The surface this nanobody covers on a 2Fe-2S ferredoxin from Reichenbachiellaceae is made mostly of loops, with a few helical residues alongside. It presents a mix of nonpolar, polar and charged side chains.

The target sequence: MPLVTVKNLHSKTIHCKSKTEKLLSILLEEVDWMHACGGKGRCTTCTAEIVSGEASLGEITEAEKRFINLGKLKSGARLACQAVVTGDVTVQVPESYKLPHQDYSK

The starting nanobody (VHH): QVQLVESGGGLVQPGGSLRLSCVASGFTYSPYYTHIMGWFRQAPGKEREGLSRINGDGSGYTSYSDSVKGRFTISRDNAKNTVYLQMNSLKPEDTAVYYCARLEIDLDTGTREYYWGQGTQVTVSS

Here is the predicted structure of the unmutated complex.
């Protein structure tokens, strides 16, 4: 089963229950992650920067393409509510989307 | 024009409970914006600490810092534009000024703006 590692949350490792789960759902099992639109692909607050394993996140969705075209989702990042985790990946929380009640590492 | 007002603070003995309220006013509903409500605290000589948050969308998603998880509960009453923090099993180290905060988010641009209340004092002492 895939492993999700969050580098700047002390390299927290989360075990996926299947190969069909959204990255946001996996993250929310053990950490908090901003998702102001409720995970519906209508905002960028769930952005994850991809440290490694980008090929394990499936194809860019139409919602992600829209934000890329608007210049609001950068290369090397995915919307956690859109990306399906099919293999091992390491992500990190963008500085601008860190939550104040959570202790982050470098 | 916009305002967050906390209430419900006071003096309580260790092991006791308090319920804080945060009434939001002046915020206009828009389908192009969403918000997150949160509780923070600041003890003298320490940095402000985030405690809990609740999404303003229909999900009702909540989360907590490790320091308060299991003891504090965030909830809301949308009809009253009010967010609550139920604080149980209070300890002297919970003594602080407690702040309500609202993060407004433009769904189209991702722009974020924080609004803060004035704070309410909670003192846990025997």
């Amino acid at each position: 089963m895939p492993l999700v590692t969050v580098k700047n949350l002390h390299s927290k490792t989360i075990h996926c229950k299947s190969k069909t789960e959204k990255l946001l759902s996996i993250l929310l099992e053990e950490v908090d992650w901003m998702h102001a639109c409720g995970g519906k692909g209508r905002c960028t607050t769930c952005t994850a920067e991809i440290v490694s394993g980008e090929a394990s996140l499936g194809e860019i969705t139409e919602a992600e393409k829209r934000f890329i075209n608007l210049g609001k989702l950068k290369s090397g990042a995915r919307l956690a509510c859109q990306a399906v985790v099919t293999g091992d990946v390491t992500v990190q929380v963008p500085e601008s989307y860190k939550l104040p009640h959570q202790d982050y590492s470098k | 024009q916009v305002q967050l007002v906390e209430s419900g603070g006071g003096l309580v003995q260790p092991g006791g409970s308090l319920r804080l309220s945060c009434v939001a006013s002046g915020f206009t509903y828009s389908p192009y914006y969403t918000h997150i409500m949160g509780w923070f605290r600041q003890a003298p000589g320490k940095e402000r600490e985030g405690l809990s948050r609740i999404n303003g969308d229909g999900s009702g998603y909540t989360s907590y810092s490790d320091s308060v998880k299991g003891r504090f509960t965030i909830s809301r009453d949308n009809a009253k534009n009010t967010v609550y923090l139920q604080m149980n099993s209070l300890k002297p180290e919970d003594t602080a000024v407690y702040y309500c905060a609202r993060l407004e988010i433009d769904l189209d641009t991702g722009t974020r703006e924080y609004y803060w209340g004035q704070g309410t004092q909670v003192t846990v002492s025997s």

Every structure and binding change here is computed by a model, not measured. Each step makes one or two swaps in the best design so far. Swapped residues always belong to the nanobody, whose binding loops are CDR1, CDR2 and CDR3, and numbering runs sequentially along each chain rather than by an antibody scheme.

What do Asp57Ser in CDR2 and Leu103Ile in CDR3 do together?

Result: The pair is predicted to be harmful. One swap removes a negative charge and the other moves a side-chain branch closer to the backbone. Neither version can be placed reliably on the target, so contacts offer no explanation. The starting design stays.

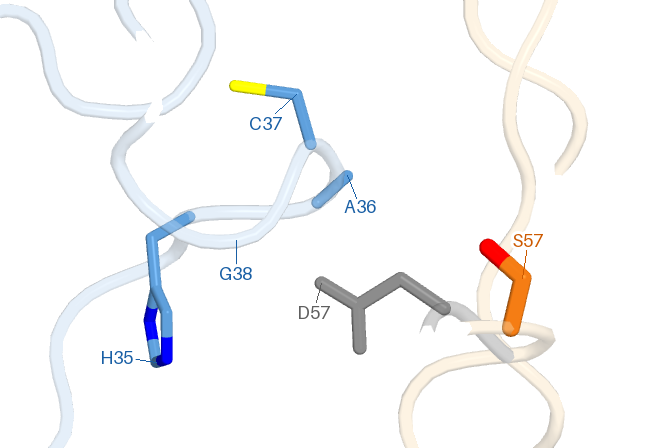
Asp57Ser and Leu103Ile with target His35, Ala36, Cys37 and Gly38, showing old side chains in gray, new ones in orange and target residues in blue. Dashes in these pictures mark polar contacts in a single prediction; some don't hold up in repeat predictions, and the text doesn't count them.

How do Asp108Asn and Thr109Asn fare in CDR3?

Result: Predicted affinity is about the same, and neither swap is kept. Both neutral amides only graze target Lys72, with Asn108 also brushing Arg66 and Phe67. Such light contact probably adds little.

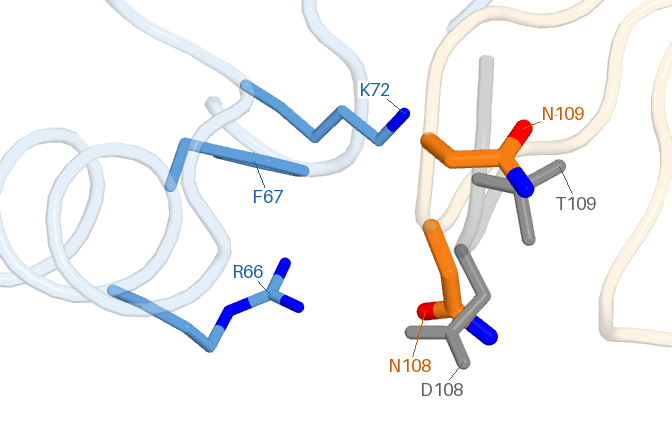
Asp108Asn and Thr109Asn with target Arg66, Phe67 and Lys72.

What happens with Arg53His in CDR2?

Result: Computed binding hardly moves. The histidine ring rests against target Leu99, whereas the arginine version has no dependable placement, but that contact brings no clear advantage. The starting design remains the reference.

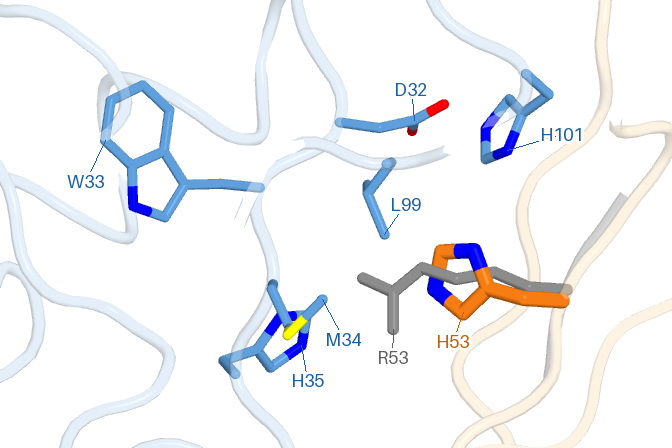
Arg53His with target Asp32, Leu99, His101 and their neighbors.

What about Arg53Ile?

Result: This swap is predicted to boost binding and gives the best design so far. In place of an uncertain pose, Ile53 now sits against target His101. A compact nonpolar side chain may suit this spot better than a long, charged one.

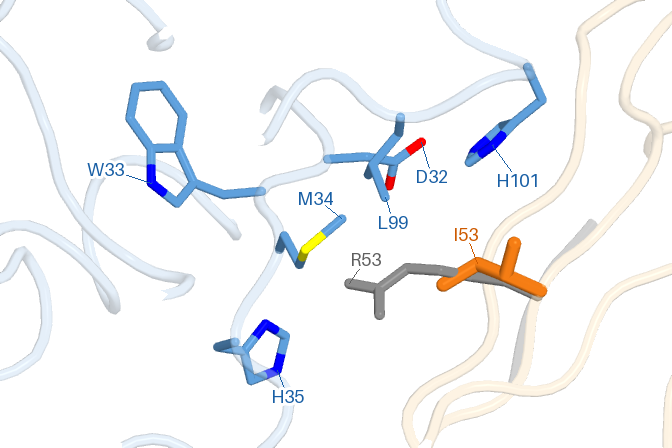
Arg53Ile with target Asp32, Met34, Leu99 and His101.

How does Ile53Ser compare?

Result: Predicted affinity is lower, so isoleucine stays. Ile53 leans on target His101, but with serine the complex no longer settles into a clear arrangement. Serine is probably too small and polar to supply the same packing.

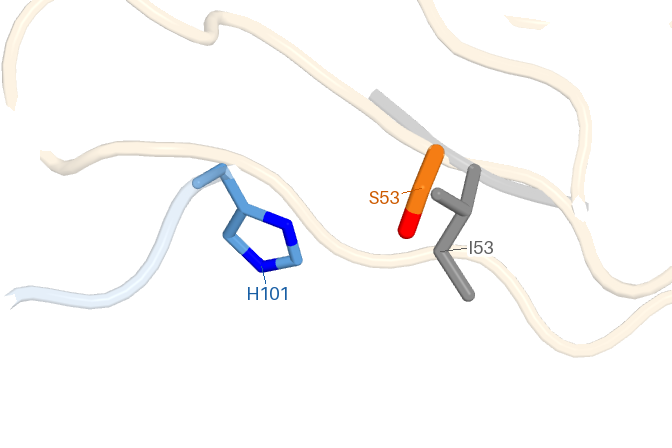
Ile53Ser with target His101.

What comes of two tyrosines, Ile36Tyr in CDR1 and Asp57Tyr in CDR2?

Result: The combination is computed to be unfavorable and is dropped. Tyr36 keeps isoleucine's contact with target Ala36, adds Met34, and hydrogen bonds to the backbone of His35 and Ala36. Tyr57, however, gives up aspartate's hydrogen bond to the target's Gly38 backbone and only skims Ala36.

Elsewhere, binder Asp108 gains a salt bridge to target Lys72, among other new contacts, while CDR3 loses contacts with target Cys43, Thr45 and Ser96. The losses appear to outweigh the gains, though neither swap can be blamed alone.

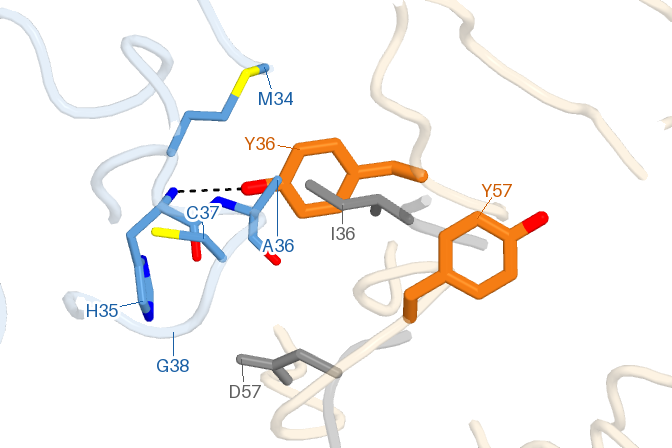
Ile36Tyr and Asp57Tyr with the target stretch from Met34 to Gly38.

What does Glu113Tyr do in CDR3?

Result: It is predicted to be harmless but no real help, and is not adopted at this step. Neither side chain makes lasting contact with the target.

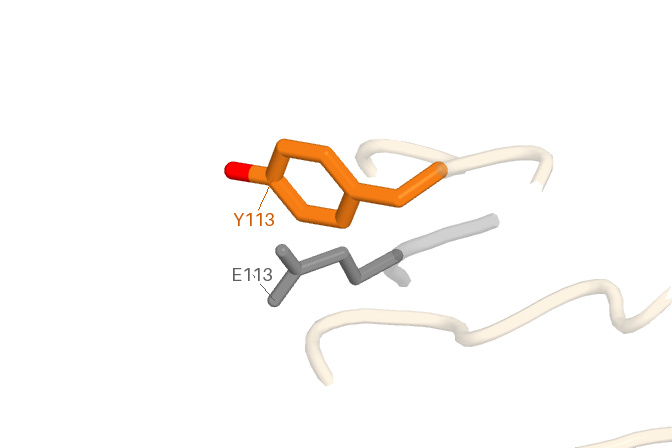
Glu113Tyr, with no target residue close enough to draw.

How does Thr109Gln affect the same loop?

Result: Computed binding stays roughly level, and threonine remains. Thr109 lies against target Lys72, while Gln109 hydrogen bonds to it through the binder's backbone, an interaction that needs no particular side chain.

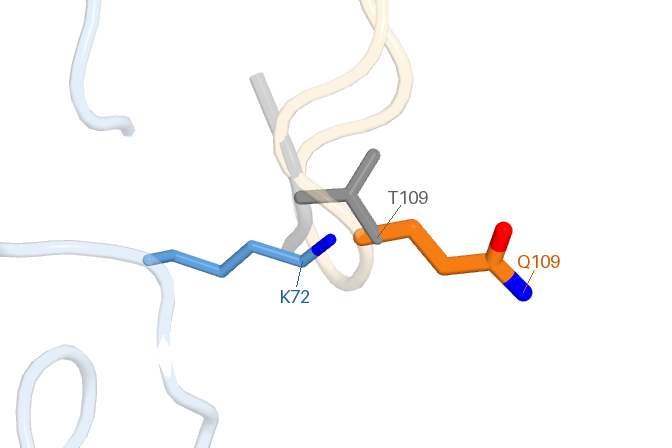
Thr109Gln with target Lys72.

What follows from reversing a CDR3 charge with Arg112Glu?

Result: Predicted affinity is much higher, and the swap is carried forward. Arginine touches target Ser96 and hydrogen bonds to its backbone; glutamate instead packs against Tyr97 and hydrogen bonds to it. The backbones of binder Leu107 and Asp108 also gain hydrogen bonds to target Arg66, while CDR3 contacts with target Cys43 and Thr45 disappear.

A carboxylate is a good acceptor for a tyrosine hydroxyl. A more negative loop may also suit a surface bearing Arg42, Arg66 and Lys72.

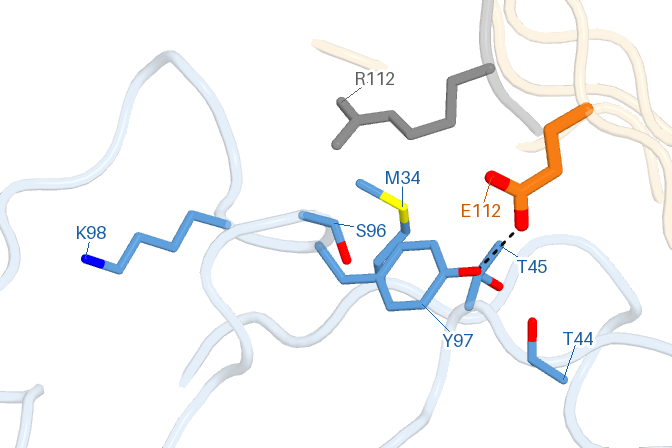
Arg112Glu with target Ser96, Tyr97, Lys98 and nearby residues.

What is the effect of Asp108Glu with Thr111Asp, both in CDR3?

Result: Computed binding goes up, and both swaps join the best design so far. Position 108 keeps its backbone hydrogen bond to target Arg66. Position 111 goes from faint contact with target Lys72 to a salt bridge. That charge pair is a plausible cause, although the swaps are not tested separately.

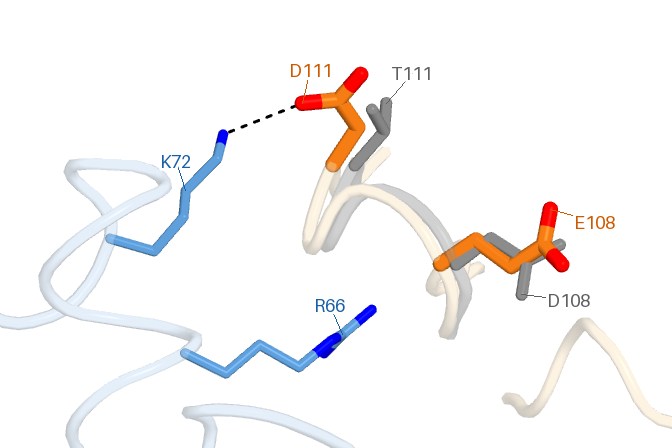
Asp108Glu and Thr111Asp with target Arg66 and Lys72.

Back in CDR2, how does Tyr61Met fare?

Result: It is predicted to diminish binding sharply, so tyrosine stays. Tyr61 packs against target Leu28 and His35 and hydrogen bonds to Asp32, whereas methionine retains only His35. Binder Gly50 also loses its backbone hydrogen bond with target Pro100, and binder Asp57 and Ser63 lose packing against Cys37 and Asp32, respectively. The ring and hydroxyl seem to steady this whole region.

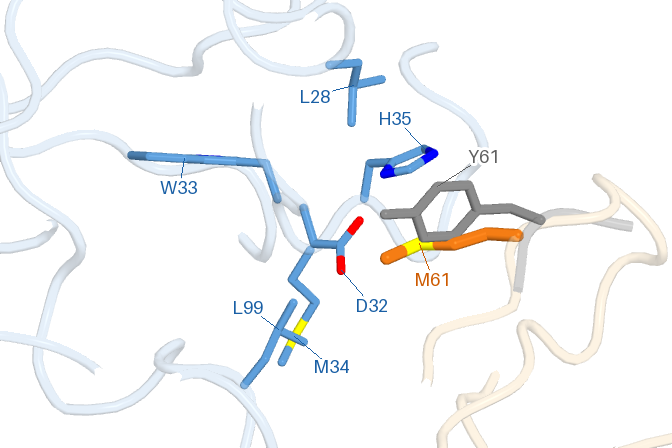
Tyr61Met with target Leu28, Asp32, His35 and their neighbors.

What if Pro31Glu in CDR1 is paired with Ile53Arg in CDR2?

Result: Computed binding goes down, and the pair is set aside. Position 31 hydrogen bonds to target Arg42 through its backbone either way. Arg53 keeps the contact with target His101 and adds a salt bridge to Asp32, and binder Thr34 picks up target Cys37. However, the backbone bond between binder Gly50 and target Pro100 is lost.

Arginine's bulk or the loss of proline's rigidity could be responsible. Either way, a new salt bridge does not guarantee a better prediction.

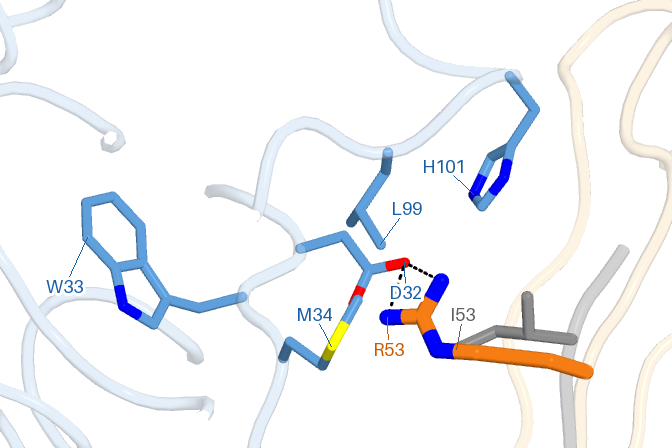
Ile53Arg with target Asp32, Trp33, Met34, Leu99 and His101.

What does Tyr61Val do?

Result: The swap is computed to be strongly unfavorable and is discarded. Valine touches target Asp32 but lacks tyrosine's hydrogen bond to it and its reach to Leu28 and His35. Binder Ile53 gains contact with target Leu99, yet the same supporting contacts vanish as with methionine. Being nonpolar is apparently not enough here.

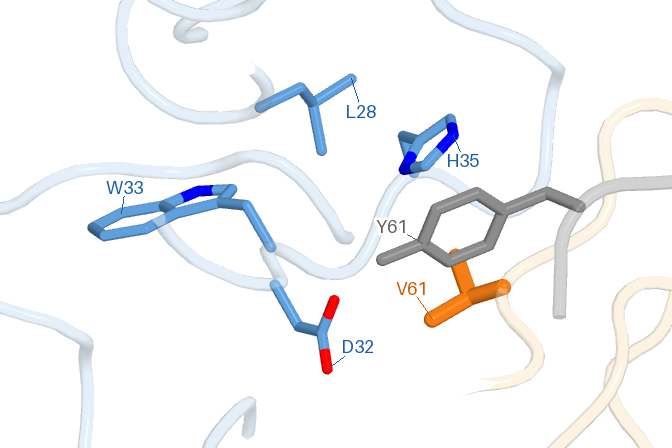
Tyr61Val with target Leu28, Asp32, Trp33 and His35.

How do Asp106Glu and Glu113Tyr behave together in CDR3?

Result: They are predicted to be helpful, and both are kept. Neither position holds a stable contact with the target before or after. Binder Glu108, though, now engages target Arg42 through packing, a salt bridge and a backbone-to-backbone hydrogen bond. Meanwhile binder Asp57 loses its contact with target Cys37, and binder Leu107 its hydrogen bond to Arg66.

The effect looks indirect, perhaps a change in loop shape. Glu113Tyr alone makes little difference in an earlier design, which hints at Asp106Glu or the combination without settling it.

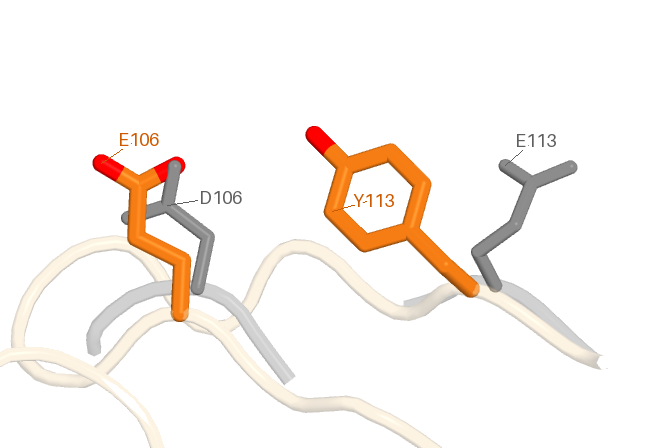
Asp106Glu and Glu113Tyr, with no target residue near enough to show.

What changes with Thr109Ile?

Result: Predicted affinity is essentially unchanged, so threonine stays. Its backbone hydrogen bond to target Lys72 gives way to glancing contacts with Phe67, Leu70 and Lys72. Isoleucine probably buries too little surface to gain anything.

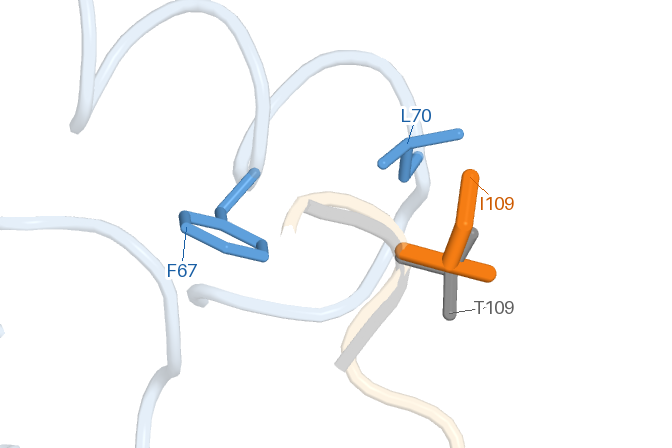
Thr109Ile with target Phe67 and Leu70.

What about Leu107Val plus Glu112Met in CDR3?

Result: This pair is predicted to diminish binding and is not kept. Valine contacts target Arg42 as leucine does. Met112 still lies against target Tyr97 but lacks glutamate's hydrogen bond, while binder Ile105 gains contact with target Ala36. Losing that bond and the negative charge is a likely cause, though valine may contribute.

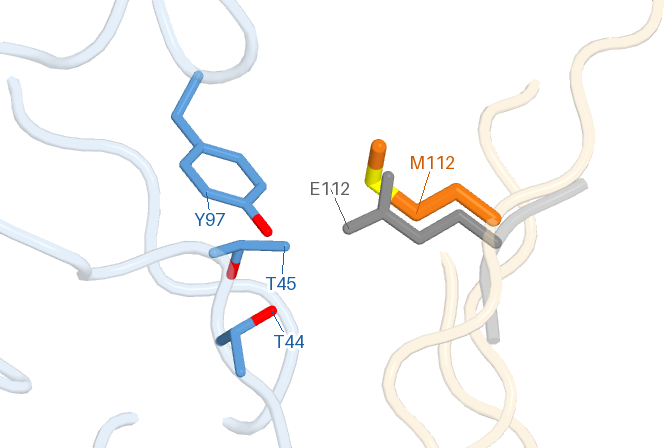
Glu112Met with target Thr44, Thr45 and Tyr97.

How does Tyr114Arg fare in CDR3?

Result: Computed binding holds about steady, and tyrosine is retained. Tyr114 has no persistent target contact, and arginine only brushes target Ser96. A new contact between binder Ile105 and target Thr45 brings no evident benefit.

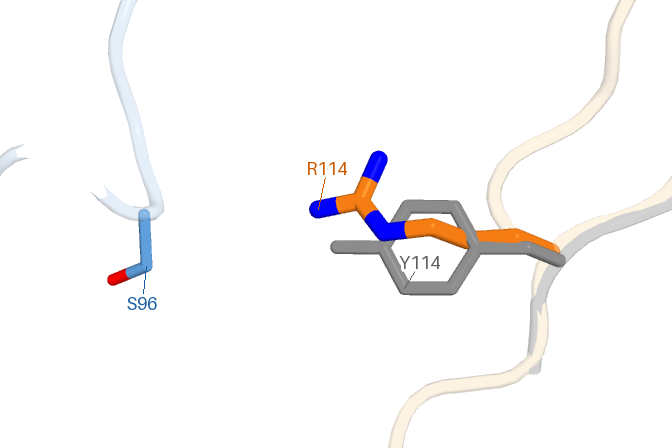
Tyr114Arg with target Ser96.

The best design overall carries Arg53Ile, Asp106Glu, Asp108Glu, Thr111Asp, Arg112Glu and Glu113Tyr. Its predicted binding is far better than that of the start, and its interface is modelled with confidence.

Its sequence: QVQLVESGGGLVQPGGSLRLSCVASGFTYSPYYTHIMGWFRQAPGKEREGLSIINGDGSGYTSYSDSVKGRFTISRDNAKNTVYLQMNSLKPEDTAVYYCARLEIELETGDEYYYWGQGTQVTVSS

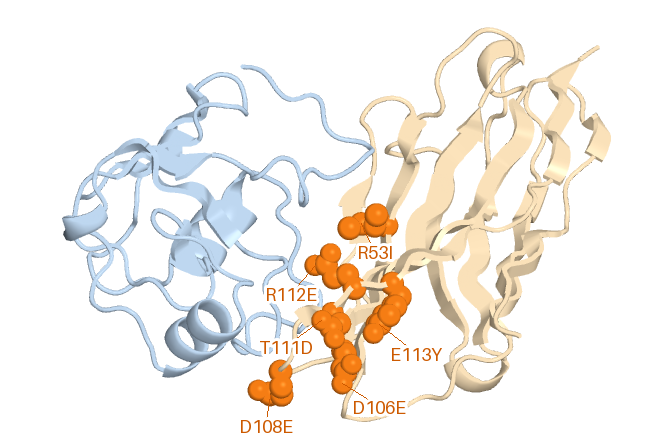
The whole final complex, with the target in pale blue, the binder in pale orange and side chains that differ from the start as orange spheres.

Against this target, the predictions favor a CDR2 with tyrosine at 61, reaching target Leu28, Asp32 and His35, and a compact nonpolar isoleucine at 53 against His101. Around them, binder Thr34, Asn55 and Asp57 hydrogen bond to the backbone of the target loop from His35 to Gly38, and binder Ile36 rests on Met34 and Ala36. The framework takes part too, with Phe40 and Gly50 meeting target Pro100, and Ser63 and Ser65 meeting His101.

In CDR3, the predictions favor acidic side chains with partners: Glu108 for target Arg42 and Arg66, Asp111 for Lys72, and Glu112 for Tyr97. Binder positions 109, 113 and 114 tolerate the swaps tried, and Glu106 with Tyr113 may help indirectly. Above all, the predictions argue against trading Tyr61 for a smaller nonpolar residue. They also disfavor serine at 53 and arginine at 112 and, less certainly because the swaps come in pairs, methionine at 112 and bulky rings at 36 and 57.